Designing a minibinder against 6-carboxy-5,6,7,8-tetrahydropterin synthase

A phenylalanine presents its aromatic ring from a helix of 6-carboxy-5,6,7,8-tetrahydropterin synthase, an enzyme from a Bdellovibrionales bacterium. This enzyme is the target, and the binder is a helical miniprotein of 75 residues. All structures and binding outcomes here come from computation, and none has been measured.

Target sequence: MTQGFKSSILCPMNSQGLFTLSTSFTFEAAHRLVHGYSGKCRNLHGHSFRITCSIEGSDLDQYGMVKDFAEFKVLKAWCKDHWDHATLLSESDTATIEFLTSTEQKFFCFKENPTSEVIARYLLKKSEELGFPLTSVTIDETCTHSCTIRR

Starting binder sequence: GPEPELSPEALAMIQIVVQAARDKGMSPVDYIASLMARAKSPEARELLAQLLEAYVAFMGSDDDRERYRRLAAGS

Predicted complex (target, then binder):
């Protein structure tokens, strides 16, 4: 299609606006880092993670929505099922994995140290696999520390 | 001033293993010792030994300390 009356006269960026839809939820998890990391880990116990998921769009459907907020429930449920009340670990932390396995505890392994960056990147990719690709993910690990990955 | 304390990670792991011992009707000392005996790797055995020592030092009853002394003397 070489042209039609769809045109840039719809004020670029602002004739419809760029909407950002966001939802937030929390889960409680511990995490443990390896690969020479030696920081004090007083913050691993009872650590609360807050996830903020966002989708951007400018096209509204017939109901005036960019995306139905109910669709975020799939990702929230996945996070609760796999990460809530779990210990997040690097897959190379074999001693901790053996310990948690033998005590029948919930854990989840990443290919890298479970930093906020790794967790955020994992969730961004998981959203694609679940058919609900996010534009950005923000992880708040503490009240003052956050990490955002954006597509 | 600074005071000696159990790291949050160690405390969390101790709480896990103590609860698991209770669920099995075992003392925490005996339960951790049983996990050490069945550990597949030296690293796992060392982790468990460190948790046992920390449990006895920071949270152990007189009975726990006596059990620990007997295990150390026998092994």
């Amino acid at each position: 299609m070489t042209q039609g009356f769809k045109s840039s006269i719809l004020c670029p960026m602002n004739s419809q606006g760029l909407f950002t839809l966001s939802t937030s939820f929390t889960f409680e998890a511990a995490h443990r880092l390896v690969h020479g990391y030696s920081g004090k880990c007083r913050n691993l116990h009872g650590h609360s993670f807050r996830i903020t998921c966002s989708i951007e769009g400018s096209d509204l459907d017939q109901y005036g929505m960019v995306k139905d907020f109910a669709e975020f429930k799939v990702l929230k449920a996945w996070c609760k099922d796999h990460w809530d009340h779990a210990t997040l670990l690097s897959e190379s932390d074999t001693a901790t994995i053996e310990f948690l396995t033998s005590t029948e505890q919930k854990f989840f392994c990443f290919k890298e140290n479970p930093t906020s960056e790794v967790i955020a990147r994992y969730l961004l990719k998981k959203s694609e696999e679940l058919g609900f690709p996010l534009t950005s993910v923000t992880i708040d690990e503490t009240c003052t520390h956050s990490c955002t990955i954006r597509r | 001033g600074p005071e000696p304390e159990l790291s949050p990670e160690a405390l969390a792991m101790i709480q896990i293993v103590v609860q698991a011992a209770r669920d099995k009707g075992m003392s925490p000392v005996d339960y951790i010792a049983s996990l050490m005996a069945r550990a597949k790797s030296p690293e796992a055995r060392e982790l468990l030994a460190q948790l046992l020592e920390a449990y006895v030092a920071f949270m152990g009853s007189d009975d726990d300390r006596e059990r620990y002394r007997r295990l150390a003397a026998g092994s």

Each step applies one or more swaps to the current lead, meaning the best design so far. Swaps always refer to binder residues.

Problem 1. What does Q15G, in helix 1, do to the starting design?

Solution. Predicted affinity is about the same. The binder cannot be placed reliably on the target with either glutamine or glycine here, so there are no contacts to compare. The starting design remains the current lead.

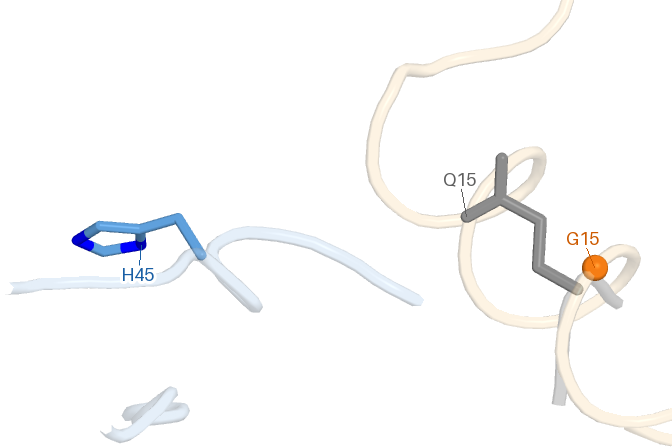
Q15G is shown with the old side chain in gray, the new residue in orange and target H45 in blue. In every panel, a dashed line is a polar contact in that particular model; the text follows the consensus of the predictions, so the two can differ.

Problem 2. How does the binder fare with L48M and L51I in helix 3, plus E66R in helix 4?

Solution. Predicted affinity is far higher, and all three swaps are carried forward. The binder now has a defined placement, with M48 and I51 against target F99, while binder R66 makes no lasting contact. Flexible methionine and branched isoleucine plausibly fit around the nonpolar ring better than two leucines, though no swap is tested alone.

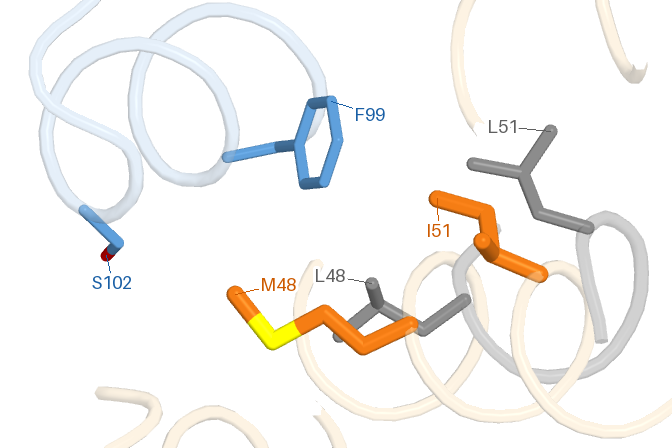
L48M and L51I are shown with target F99 and S102.

Problem 3. What follows when A12F puts an aromatic ring on helix 1?

Solution. The swap is expected to enhance affinity, and it joins the current lead. Alanine only grazes target L44, whereas phenylalanine rests against both L44 and A30. The larger side chain probably buries nonpolar surface that a methyl group cannot reach. The gain comes even though binder E9 stops packing against target R32.

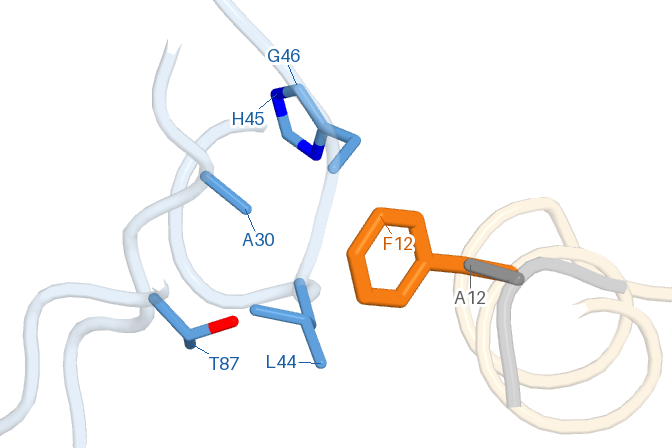
A12F is shown with target A30, L44, H45, G46 and T87.

Problem 4. What is the effect of I16T in helix 1 together with Y31T and L35E in helix 2?

Solution. Predicted affinity is far lower, so the swaps are dropped. In the current lead, I16 lies against target F99, T103 and Q105, while binder Y31 meets target T103 and binder L35 meets target S102. The variant has no reliable placement. Trading these side chains for smaller or charged ones probably removes much of the packing along the target helix.

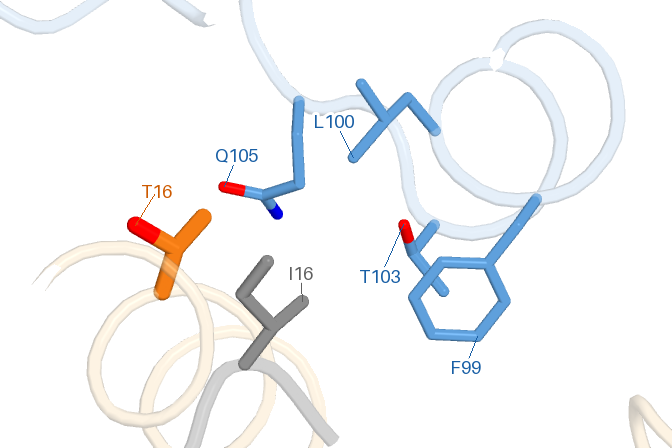
I16T is shown with target F99, L100, T103 and Q105.

Problem 5. How does I16Q perform alongside the loop swaps A39W and K40H?

Solution. This set is expected to reduce affinity greatly and is discarded. Beforehand, binder A39 brushes target E98, and the backbone of binder K40 hydrogen-bonds to it. Afterwards, the binder's position is uncertain. Glutamine may be too polar for the place I16 fills beside target F99, but the altered loop could also be responsible.

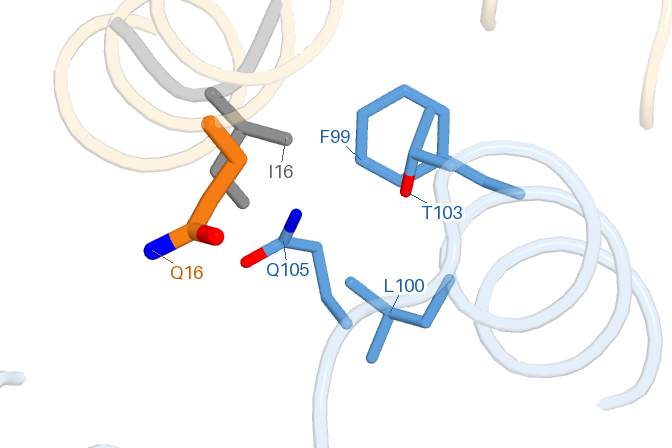
I16Q appears with target F99, L100, T103 and Q105.

Problem 6. What happens when L11Q makes helix 1 more polar?

Solution. Predicted affinity is essentially unchanged, and the current lead keeps L11. Neither leucine nor glutamine holds a contact with the target here, which probably explains the tolerance.

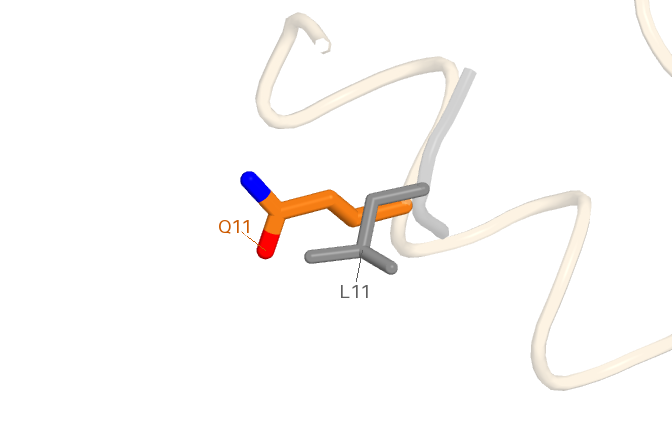
L11Q is shown, with no target residue near enough to draw.

Problem 7. How does F12V, in helix 1, compare with the current lead?

Solution. Predicted affinity is lower, so F12 stays. Phenylalanine covers target A30 and L44, but valine only skims L44, much as alanine does. Being hydrophobic is apparently not enough at this position: the side chain also needs reach.

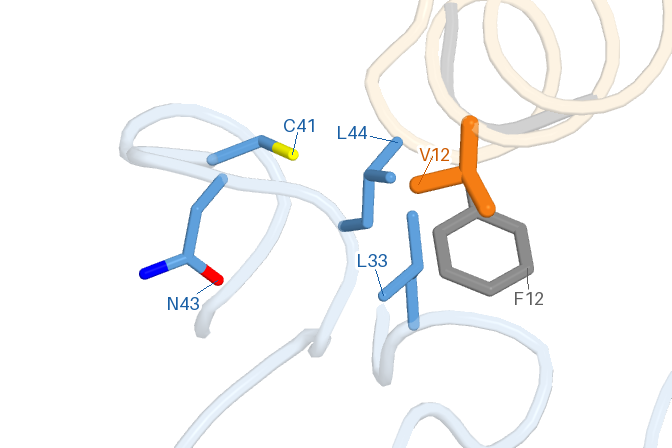
F12V is shown with target L33, C41, N43 and L44, with the old binder overlaid on the new pose.

Problem 8. What does Q15G do when applied to the current lead?

Solution. Once again, predicted affinity hardly moves, and the swap is not kept. With the binder now docked, position 15 can be seen to make no persistent target contact as either residue. Glycine often destabilizes helices, but no such cost is evident here.

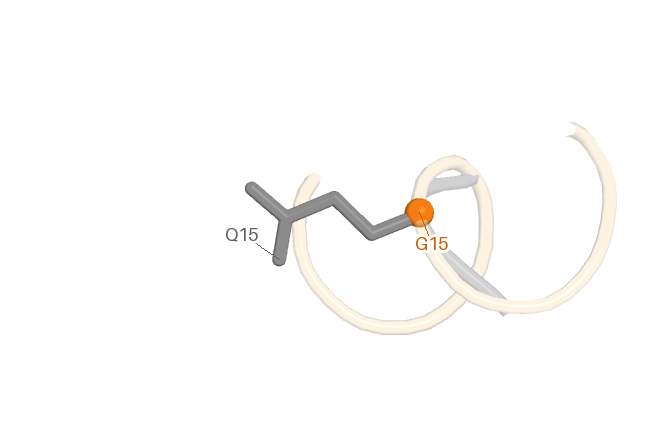
Q15G is shown, with no target residue close enough to include.

Problem 9. What comes of E9T in helix 1, S27N in a loop and A72E in helix 4?

Solution. Together they are expected to reduce affinity, and none is retained. Binder E9 forms a salt bridge with target R32 and leans on target L44. Threonine still touches L44 and adds a hydrogen bond to its backbone, but gives up R32. That loss is a plausible cause, although binder positions 27 and 72, which stay out of contact, could act indirectly.

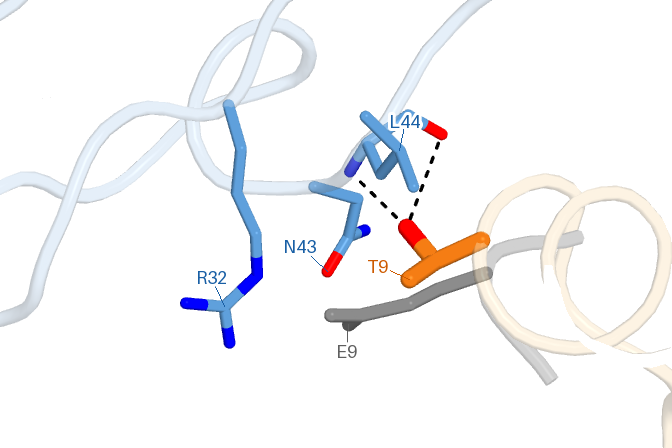
E9T is shown with target R32, N43 and L44.

Problem 10. How does the binder respond to K24L in helix 1, L35A in helix 2 and S41D in a loop?

Solution. Predicted affinity is much lower, and the current lead stands. Before the swaps, binder K24 grazes target E104, binder L35 rests on target S102, and binder S41 hydrogen-bonds to target E98 through both backbone and side chain. The variant cannot be docked with confidence. Aspartate may repel the like-charged E98, and alanine may leave a gap at S102, but these effects cannot be separated.

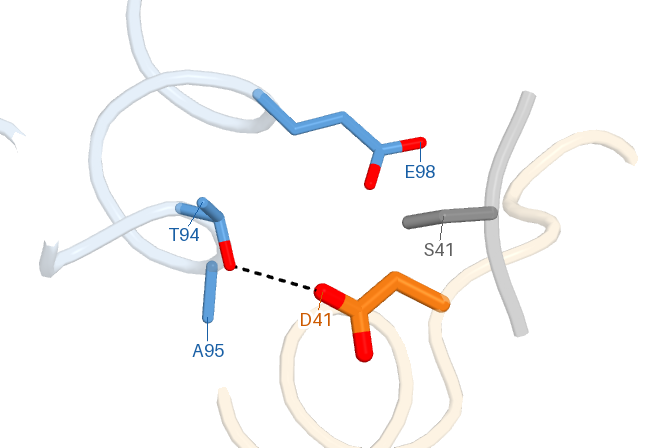
S41D is shown with target T94, A95 and E98.

Problem 11. What does L47N, in helix 3, do by itself?

Solution. It is expected to reduce affinity sharply, so L47 is kept. Leucine sits against target A95 and F99, and with asparagine the binder has no dependable placement. The two side chains are broadly similar in shape, which suggests that the cost lies in putting a polar amide against a nonpolar patch.

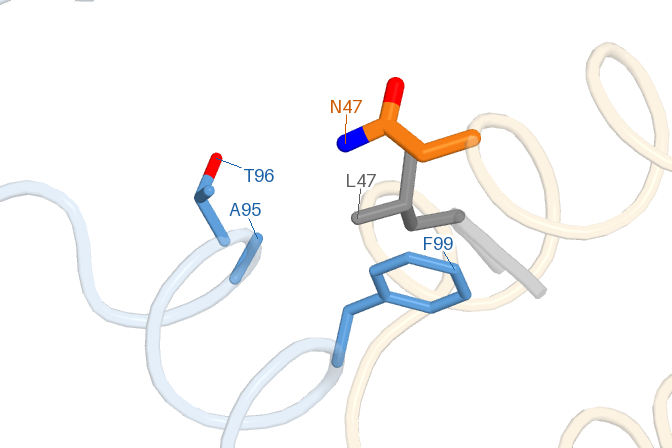
L47N appears with target A95, T96 and F99.

Problem 12. What results from F12Y and I16T in helix 1, combined with L47A in helix 3?

Solution. Predicted affinity is far lower, and the set is dropped. The swaps alter the binder's partners for target A30 and L44 (F12), for F99, T103 and Q105 (I16), and for A95 and F99 (L47). No clear binding arrangement remains. Added hydroxyl groups and lost nonpolar bulk may both contribute, so tyrosine alone cannot be judged.

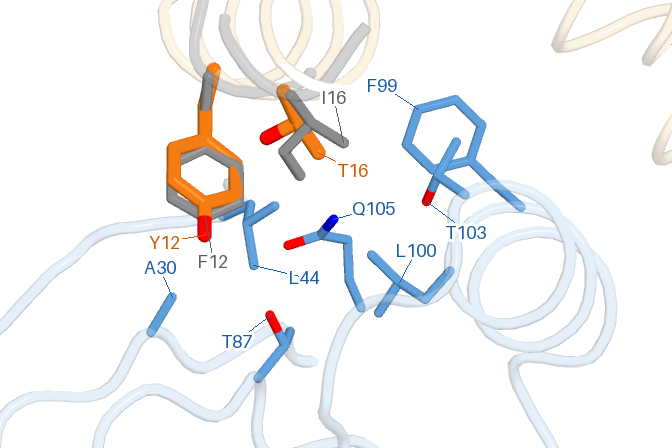
F12Y and I16T are shown with target residues including A30, L44, F99, T103 and Q105.

Problem 13. How do I16L, V17S and K24R, all in helix 1, affect the design?

Solution. Predicted affinity is lower, leaving the current lead in place. Binder L16 keeps isoleucine's contact with target Q105 but loses F99 and T103. Binder S17 only brushes target F99, where valine packs against it, and binder L47 also loses that ring. In exchange, binder R24 gains a salt bridge with target E104, and binder A44 meets target A95. These additions apparently do not make up for the looser packing.

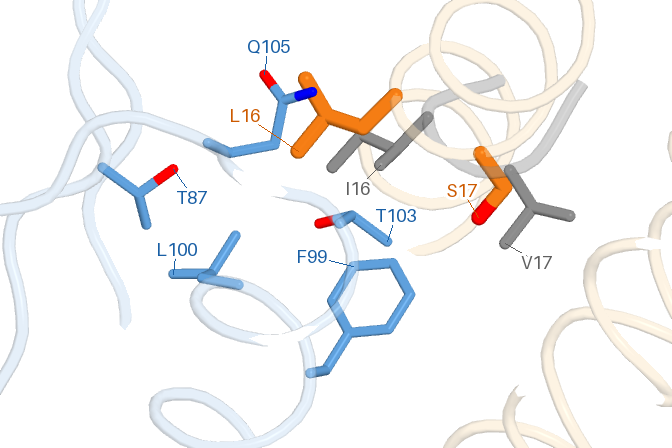
I16L and V17S are shown with target T87, F99, L100, T103 and Q105.

Problem 14. What happens with F12L, Y31M and L47M, in helices 1, 2 and 3 respectively?

Solution. The combination is expected to reduce affinity and is not adopted. Binder L12 reaches target L44 but not A30, and binder M31 loses tyrosine's contact with target T103. Binder M47 keeps target A95 and F99 and adds T96. Elsewhere, binder E9 gains a hydrogen bond to the target L44 backbone, while binder A20 and A44 meet target T103 and A95, respectively. Losing the aromatic rings may outweigh these gains, but the contacts alone do not settle it.

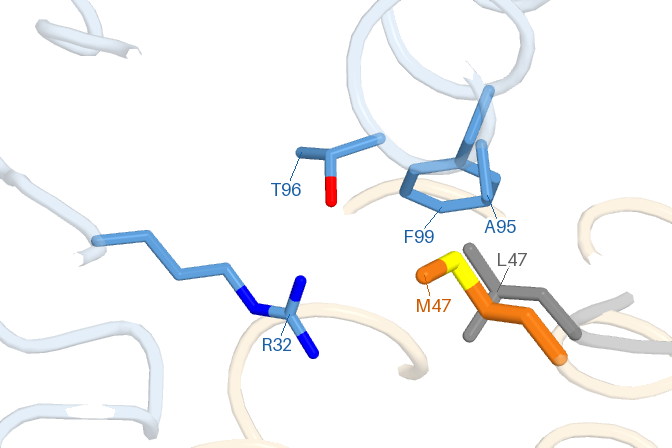
L47M is shown with target R32, A95, T96 and F99.

Problem 15. What is the effect of E9W, M13L and A20K along helix 1?

Solution. Predicted affinity is higher, and this variant becomes the current lead. Binder W9 gives up glutamate's salt bridge and instead lies against target R32, L44 and T96. Binder L13 keeps methionine's contact with target F99 but not L44, and binder L47 slips off target F99. Where A20 has no stable contact, K20 runs along target T103 and forms a salt bridge with E104.

Tryptophan's broad face can pack against arginine, and lysine offers both a nonpolar stem and a positive tip. Either could explain the gain, but neither is tested alone.

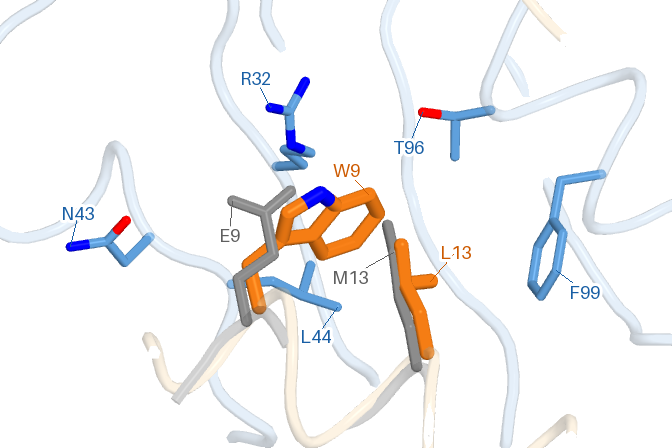
E9W and M13L are shown with target R32, N43, L44, T96 and F99.

Problem 16. How does the design fare with F12L and I16A in helix 1 and L47F in helix 3?

Solution. Predicted affinity is much lower, so the swaps are discarded. Binder position 12 loses target L44, and binder A16 loses target F99 and T103 while scarcely reaching Q105. Binder F47 meets target R32, T96 and F99 in place of A95.

The whole binder shifts. Its W9 leaves target R32 and T96 for A29 and A30, its L13 leaves target F99, and its S7 hydrogen-bonds to the target G46 backbone. Shrinking side chains on one helix while enlarging one on another may tip the binder into a poorer fit.

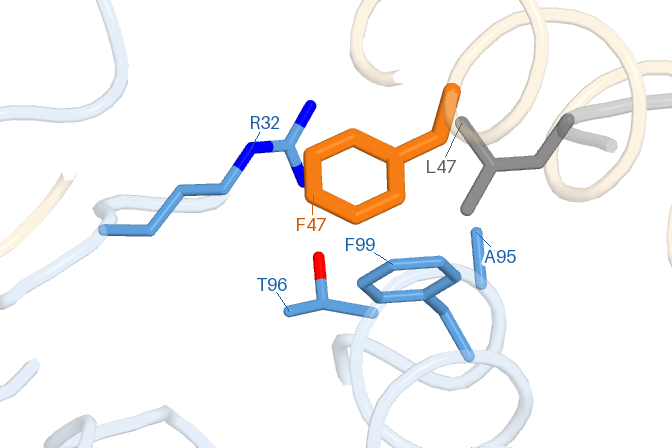
L47F appears with target R32, A95, T96 and F99.

Problem 17. What follows from I16V, L35F and I51L, in helices 1, 2 and 3 respectively?

Solution. These swaps are expected to reduce affinity greatly and are not kept. In the current lead, I16 touches target F99, T103 and Q105, binder L35 touches target S102 and T103, and binder I51 touches target F99. The variant has no trustworthy placement. All three replacements are hydrophobic, so size and shape probably matter, though the responsible swap is unknown.

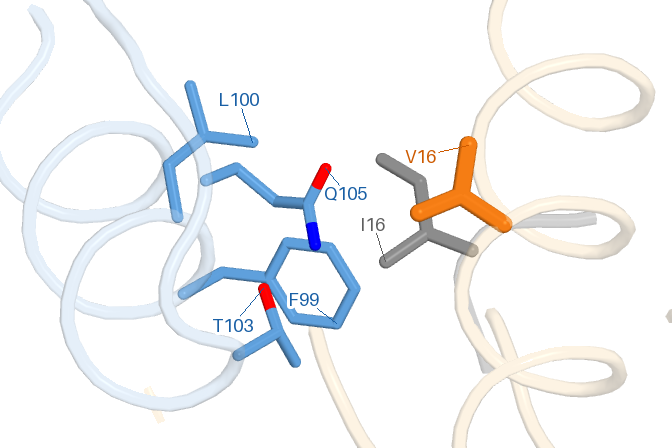
I16V is shown with target F99, L100, T103 and Q105, with the variant overlaid on the earlier design's pose.

The best design overall comes from step 15. It carries E9W, A12F, M13L, A20K, L48M, L51I and E66R, has a confidently modelled interface, and is far higher in predicted affinity than the start.

Final binder sequence: GPEPELSPWALFLIQIVVQKARDKGMSPVDYIASLMARAKSPEARELMAQILEAYVAFMGSDDDRRRYRRLAAGS

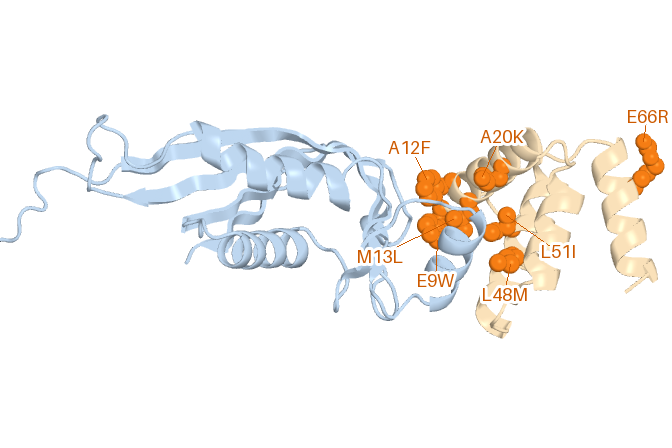
The final complex is shown with the target in pale blue, the binder in pale orange and side chains that differ from the start as orange spheres.

The predictions favor a closely fitted hydrophobic cluster around target F99, built from binder L13, I16, V17, M48 and I51. Every variant that replaces I16 has lower predicted affinity, though each carries other swaps too. Beside this cluster, binder L47 covers target A95, and binder Y31 and L35 cover the stretch at target S102 and T103.

Near target L44, the predictions favor large aromatic side chains: phenylalanine at binder position 12, supported by single swaps, and tryptophan at position 9, supported only in combination. The target's glutamates take polar partners, with binder K20 pairing with E104 and the binder's K40 and S41 loop hydrogen-bonding to E98. Binder positions 11 and 15 tolerate the swaps tried.

The clearest things to avoid are a small side chain at binder position 12 and a polar amide at 47. Combined swaps also caution against placing an acid beside target E98, and against assuming that one hydrophobic residue can stand in for another around target F99.